The target is a STAS domain-containing protein from Rhizobiaceae, possibly a single domain of it.

Target sequence: MTVSVVDNSIRLTGPCGVEEVETLVGYMDLHPDLYIDLSAATTIHTALWQAMMVFRPSIRGTPASSSISDKVFAELTANLGESR

Starting binder sequence: SLRLIRAMFETIAMAVKVFLQMAVKEGDESEKALKKYQKELLELLKELKKENEEYFDLLGDKKHKKEFIKEIEKAQKIVKSTEGFKKLYNAVAN

Predicted starting complex, target first:
Amino acid sequence: MTVSVVDNSIRLTGPCGVEEVETLVGYMDLHPDLYIDLSAATTIHTALWQAMMVFRPSIRGTPASSSISDKVFAELTANLGESR
Amino acid sequence: SLRLIRAMFETIAMAVKVFLQMAVKEGDESEKALKKYQKELLELLKELKKENEEYFDLLGDKKHKKEFIKEIEKAQKIVKSTEGFKKLYNAVAN
């Protein structure tokens, strides 16, 4: 339920909803070199995935969600994102 | 932002393609499996529609919301057709 900067990452923790979009965009804009850590996330709203498609940050970890949309978007962002 | 709105429109086709790639990789082309994939793809489009509508509502952007709904409903119409779904599936499989 949070988007925060922790160590060298932008970490998504728990269920991340549409209300977190502007926070995520702000952090990615300010910190273009930080990776996104999804290892503590459960569900991720589609708009957050779409923001990651725009900025194409390095992404580490996978959310705990088993939803078809999260699986599709995780695969999509892995195909588009840079590993750095 | 305008870049994020553009990504939402681009996501419709990209999500369909990625889903179908994942389905093709499962390797089961039985009629039962194809019906399952079709149902799952329709559920994906329904969820994509709902969640992007939530973001447009958050922004108060009625124009792009209307345009997005129009585009996603076109995709839904194609996928609801057995012929349309199989055409999309086969395009990815070949």

All structures and binding effects described here are computed predictions that would need to be confirmed by experiment.

The first variant carries the binder mutations L44→F/Y55→W and is expected to reduce affinity relative to the starting design, which serves as the reference until a variant improves on it. Both positions lie in the binder's second helix. L44 rests against target S69 and V72, and the larger phenylalanine also reaches I68 and F73. Tryptophan at 55 keeps the tyrosine's contacts with target V18, V21 and A47 but loses its hydrogen bond to E22. That loss or crowding at 44 could be responsible, but the pair does not separate the two.

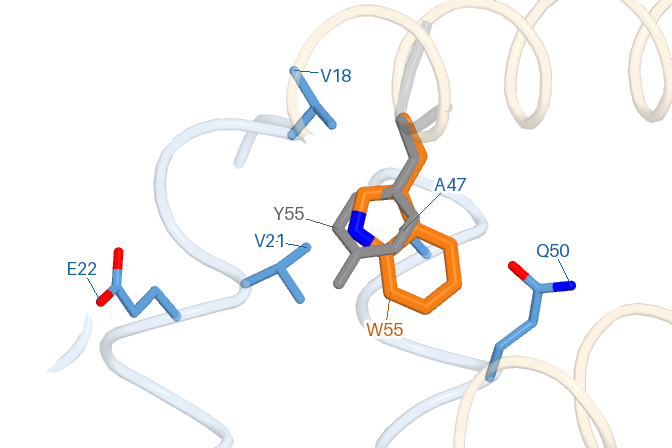
Binder Y55→W beside target V18, V21, E22 and A47, with the old side chain in gray, the new one in orange and target residues in blue. Dashes in these pictures mark polar contacts in a single prediction; the discussion ignores those that don't recur across predictions.

R3→M/L44→Y is also expected to reduce affinity. In the first helix, methionine at 3 lies against target V54 just as arginine does. Tyrosine at 44 adds a contact with target I68, while the nearby hydrogen bond from binder E47 to target S69 disappears. An aromatic ring at 44 is common to this variant and the previous one, which suggests a poor fit, although neither tests it alone.

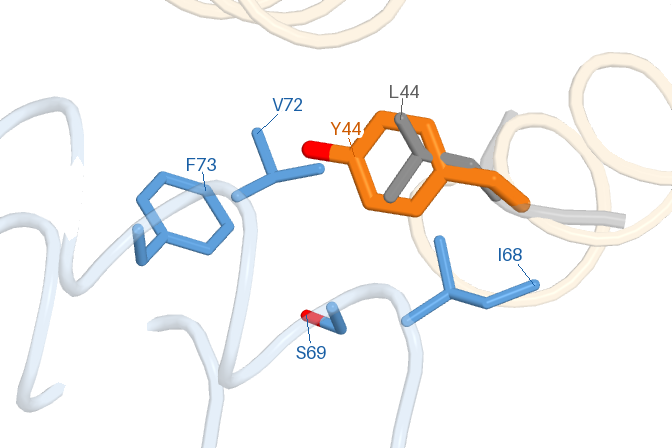
Binder L44→Y with target I68, S69, V72 and F73.

With N52→D, in the second helix, predicted affinity is essentially unchanged. Asparagine forms a hydrogen bond to target Q50, and aspartate bonds to both Q50 and T46. Meanwhile binder E51 gives up one of its hydrogen bonds to target T46, so gain and loss may cancel. The starting design remains the reference.

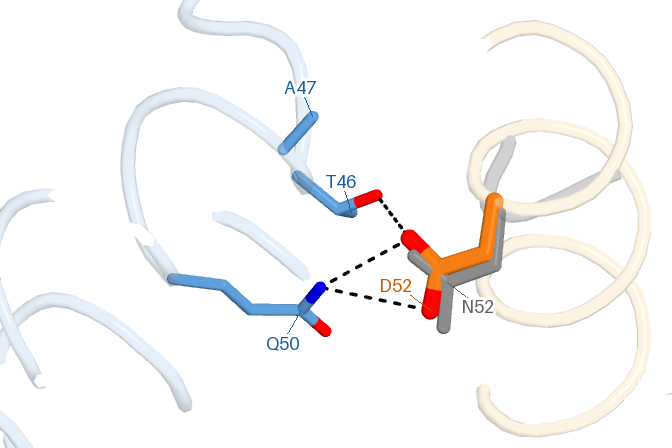
Binder N52→D with target T46, A47 and Q50.

Reduced affinity is expected for F19→G, in the first helix. The phenylalanine ring covers target I68 and V72, whereas glycine makes no lasting contact, and binder M22 also loses touch with target K71. Uncovering the hydrophobic patch may contribute, as may glycine's tendency to destabilize a helix.

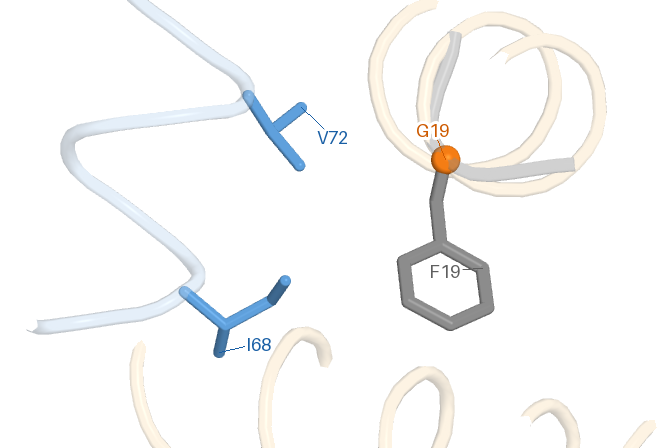
Binder F19→G with target I68 and V72.

The pair A15→L/L44→V is expected to leave affinity about where it is, and is not carried forward. In the first helix, A15 only grazes the target, while leucine there reaches target V72, F73 and L76. The shorter valine at 44 exchanges target S69 and V72 for I68, and binder L48 loses its contact with target F73. One reading is that extra hydrophobic contact from one helix offsets a loss from the other.

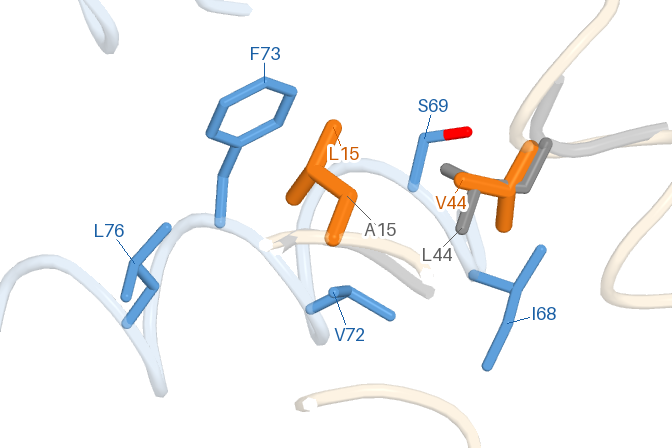
Binder A15→L/L44→V with target I68, S69, V72, F73 and L76.

F19→P is expected to reduce affinity. The ring's packing against target I68 and V72 gives way to marginal contact with V72 and L76, and binder M22 comes away from target K71 and V72. Proline lacks the backbone NH that helical hydrogen bonding needs, so a local distortion probably adds to the loss of the ring.

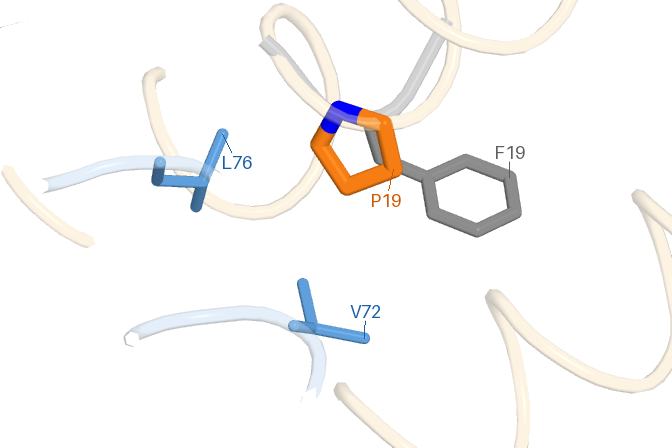
Binder F19→P with target V72 and L76, the old binder superimposed on the new pose.

For F19→S/E51→Q, no appreciable change in affinity is predicted, and the reference stands. Serine only brushes target V72, but this time binder M22 holds its contacts. In the second helix, glutamine at 51 reproduces the glutamate's packing and hydrogen bonds at target H45 and T46. Either the ring at 19 matters less than the backbone effects of glycine and proline, or Q51 compensates for its removal.

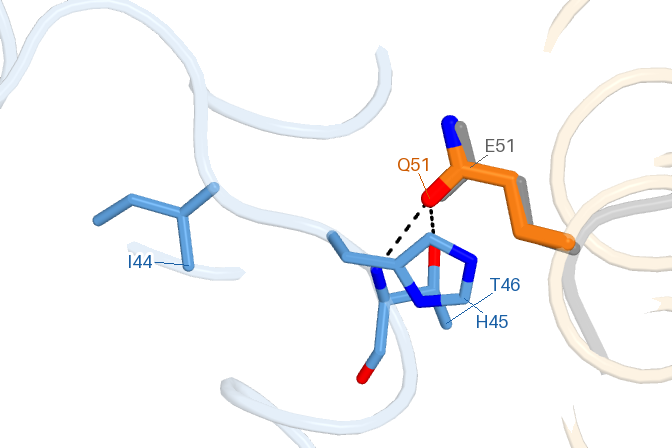
Binder E51→Q with target I44, H45 and T46.

Combining T11→I/V79→I is expected to reduce affinity. T11, in the first helix, touches target Q50 and F73 and forms a hydrogen bond to Q50. Isoleucine keeps the packing and adds target M53, but has no hydroxyl to make the bond. Position 79, in the third helix, has no persistent target contact with either side chain. The lost hydrogen bond is a plausible cause, though an effect of I79 on the binder's own fold cannot be excluded.

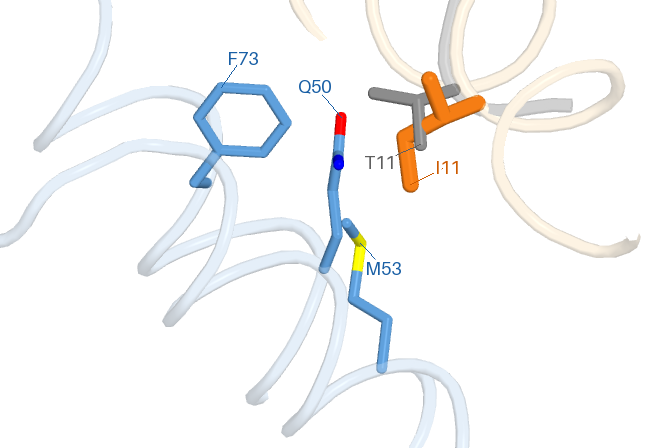
Binder T11→I with target Q50, M53 and F73.

E51→Q/N52→D is expected to enhance affinity, and this variant becomes the reference. Q51 retains the packing and backbone-mediated hydrogen bonds at target H45 and T46, while D52 takes over the bond to the T46 side chain and keeps the one to Q50. Packing also spreads, with binder T11 reaching target M53, binder L44 reaching target I68 and binder L48 reaching target T46, although binder E47 loses its bond to target S69. Since D52 alone is neutral, its value seems to depend on its neighbor. Next to E51 it puts two negative charges side by side, and glutamine may relieve that repulsion while preserving the shape.

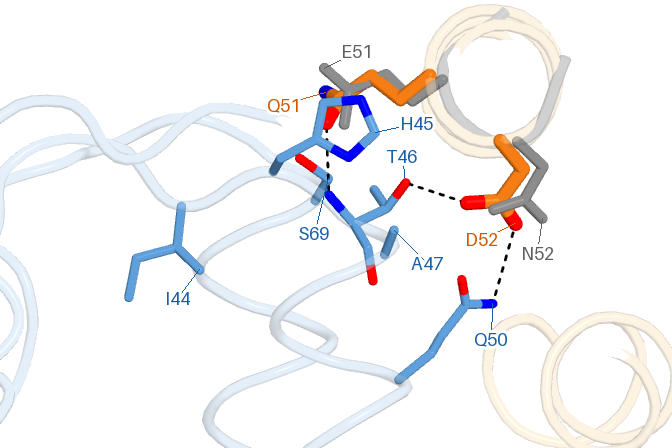
Binder E51→Q/N52→D with target H45, T46, A47 and Q50.

Against this new reference, M22→K is expected to reduce affinity. The methionine, in the first helix, lies across target K71, V72 and E75. Lysine forms a salt bridge with target E75 but abandons the other two. The ion pair apparently does not repay the lost nonpolar packing, and the positive charge of target K71 may also be an unfavorable neighbor.

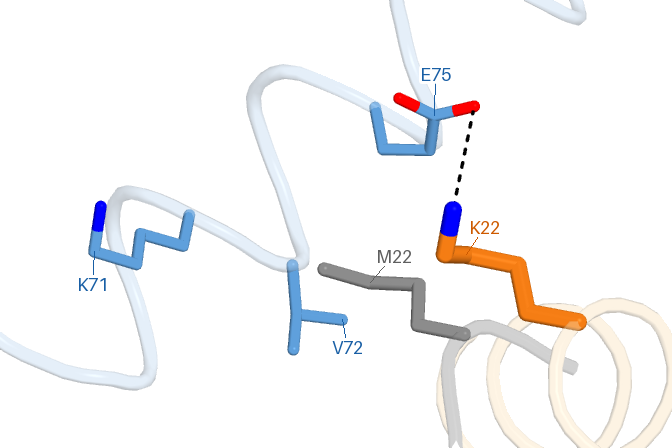
Binder M22→K with target K71, V72 and E75.

A large reduction in affinity is expected from M8→Y, also in the first helix. Like methionine, tyrosine sits against target A47 and Q50, and it adds a hydrogen bond to the A47 backbone. Elsewhere, binder L4 loses target Q50 and binder F19 loses target I68, while binder E40 and E47 pick up target I68 and S69, respectively. These scattered changes suggest that the rigid ring fits only by shifting the binder, at a cost well beyond the worth of the new bond.

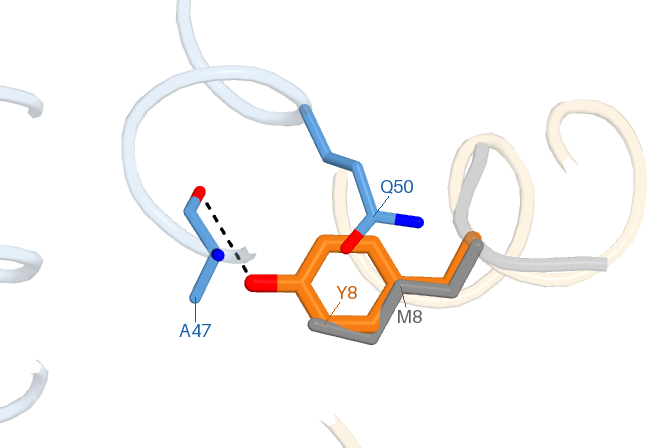
Binder M8→Y with target A47 and Q50.

The mutation D52→H is expected to reduce affinity. Aspartate bridges target T46 and Q50, whereas histidine bonds to and leans on Q50 alone. Binder Q51 regains its bond to the side chain of target T46, but binder T11 loses target M53, binder L48 loses target T46, and binder Y55 loses its bond to target E22. The bulkier ring probably suits this polar site less well than a short carboxylate.

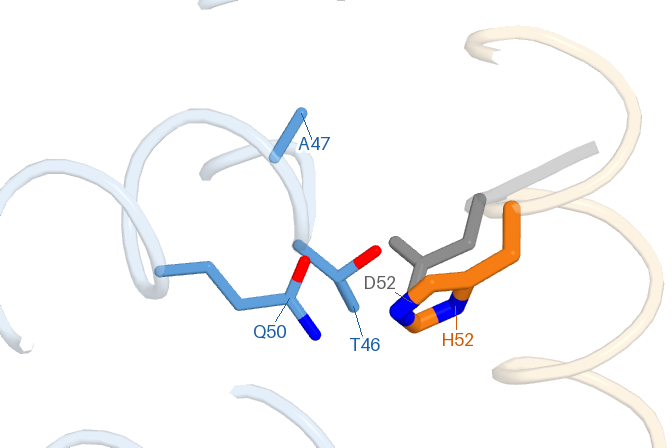
Binder D52→H with target T46, A47 and Q50.

V18→T, in the binder's first helix, is expected to enhance affinity, and it joins Q51 and D52 in the reference. Valine and threonine both contact target V72, E75 and L76, so the contacts do not explain the gain. Threonine has nearly the same branched shape, with a hydroxyl in place of a methyl, which might be more comfortable beside the charged target E75.

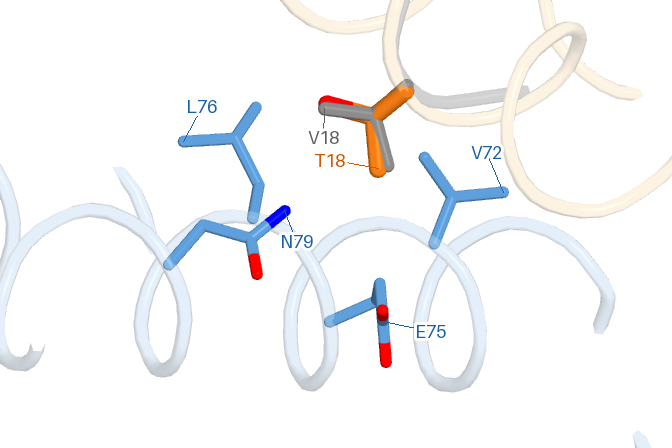
Binder V18→T with target V72, E75, L76 and N79.

Restoring the original pair through Q51→E/D52→N, with T18 in place, is expected to reduce affinity. The hydrogen bond to the side chain of target T46 passes back from binder position 52 to 51, leaving N52 bonded only to target Q50. The predicted advantage of Q51 with D52 therefore holds with either valine or threonine at binder position 18.

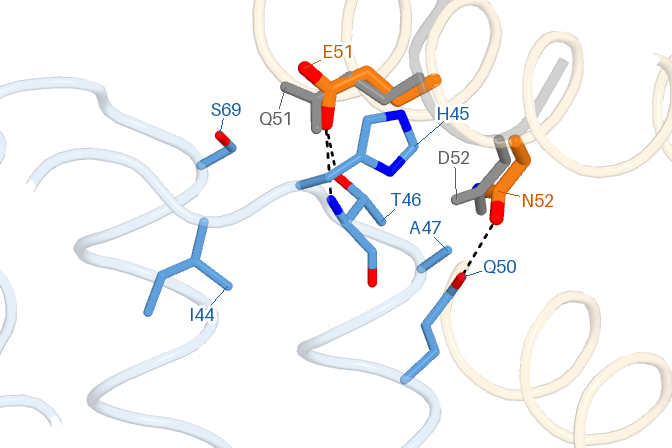
Binder Q51→E/D52→N with target H45, T46, A47 and Q50.

L2→R is predicted to have little effect on affinity and is not retained. At the start of the first helix, neither side chain engages the target. A salt bridge appears farther along, between binder K25 and target E75, without evident benefit.

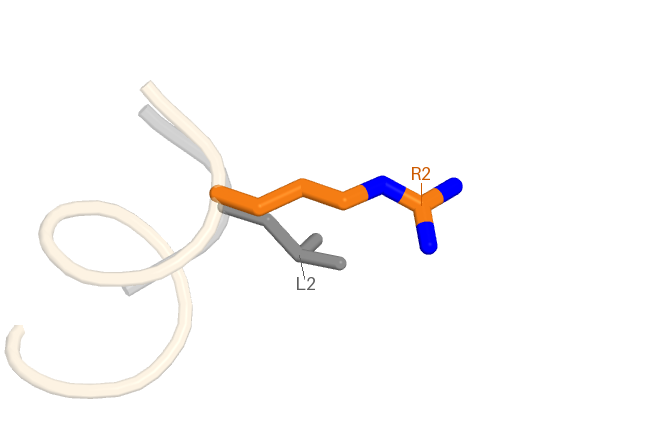
Binder L2→R, with no target residue near enough to be shown.

Affinity is expected to fall with K25→N/D52→Q. K25, in the first helix, has only a glancing contact with target E75, and asparagine has none. Glutamine at 52 still bonds to both target T46 and Q50, so the contacts offer little explanation. If position 52 is responsible, aspartate's shorter reach or its charge may matter beyond the bonds themselves. Asparagine is also a poorer helix former than lysine, so the mutation at 25 could contribute.

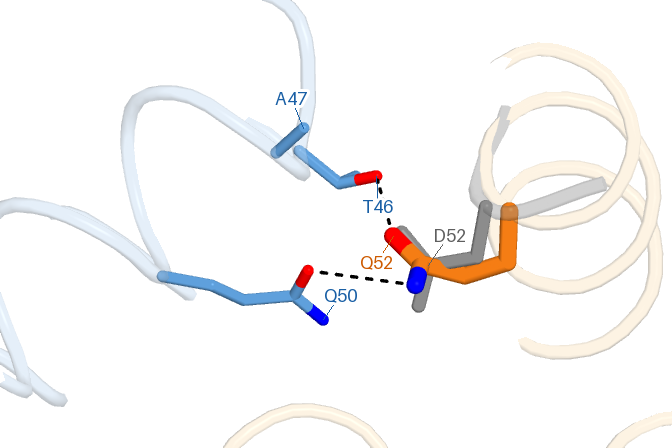
Binder D52→Q with target T46, A47 and Q50.

On its own, L44→S is expected to reduce affinity sharply. Leucine fits against target I68, S69 and V72, while serine scarcely reaches the first two and loses V72. A new contact between binder E40 and target I68 does not make up the difference. A small polar side chain probably leaves this largely hydrophobic patch poorly covered.

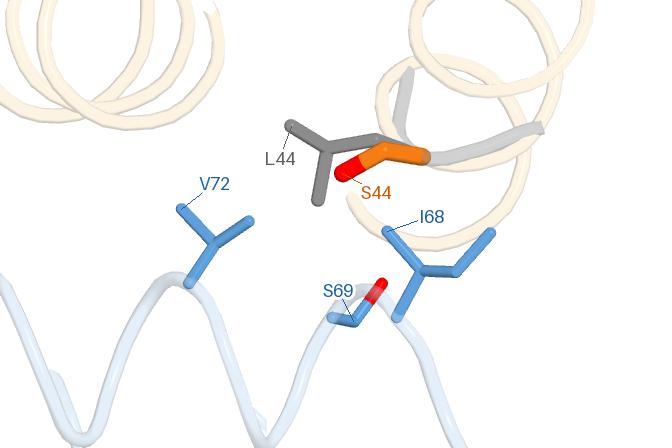
Binder L44→S with target I68, S69 and V72.

With M8→S, expected affinity stays about the same, and the reference keeps its methionine. Serine gives up the packing against target A47 and only skims Q50. Binder L4 shifts from target Q50 to V54, and the bond to the side chain of target T46 moves from binder D52 to Q51, so that particular D52 bond appears dispensable here. Set beside the tyrosine result, this suggests that position 8 tolerates lost bulk far better than added bulk.

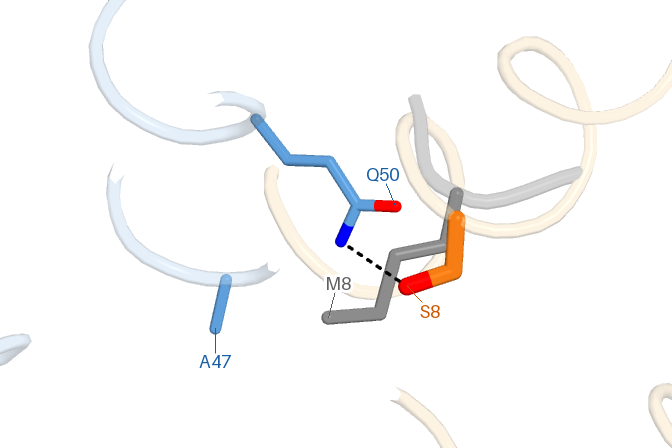
Binder M8→S with target A47 and Q50.

The best design overall carries V18→T/E51→Q/N52→D. Together these mutations are expected to enhance affinity greatly over the starting design, and the interface is predicted with confidence.

Final binder sequence: SLRLIRAMFETIAMAVKTFLQMAVKEGDESEKALKKYQKELLELLKELKKQDEEYFDLLGDKKHKKEFIKEIEKAQKIVKSTEGFKKLYNAVAN

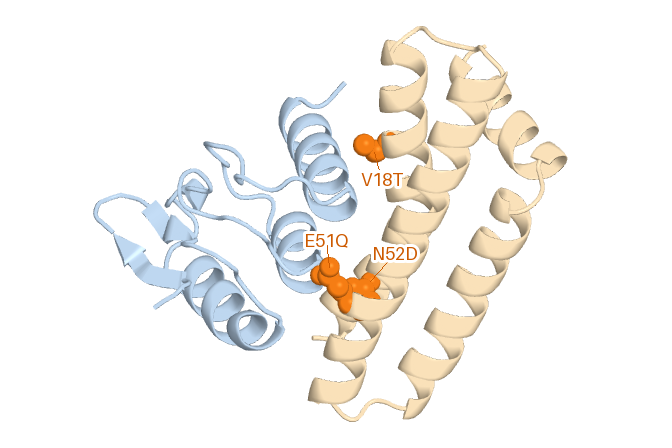
The final complex, with the target in pale blue, the binder in pale orange and the side chains that differ from the start as orange spheres.

The predictions favor a binder whose first two helices cover the target's hydrophobic surface around I68, V72, F73 and L76 while forming hydrogen bonds to its H45, T46 and Q50. On the hydrophobic side, the clearest preference is for a medium aliphatic residue, such as leucine, at binder position 44. Valine is tolerated there alongside L15, serine is very costly, and both variants with an aromatic ring fare worse, though each has a second mutation. Methionine is favored over lysine at binder position 22, and threonine over valine at 18. Phenylalanine is a sound choice at 19, where serine is tolerated alongside Q51 but glycine and proline are disfavored.

On the polar side, the predictions favor binder Q51 and D52 as a pair, a neutral amide beside a short acid, with no support for longer or bulkier residues at 52. Binder T11 and Y55 are worth keeping, although the evidence comes only from double mutations, and Y55 no longer bonds to target E22 in the best design. Binder position 8 accepts methionine or serine, but tyrosine is best avoided. An added contact is not in itself a reason to keep a mutation, since in these models a new salt bridge or hydrogen bond can come with lost packing and lower predicted affinity.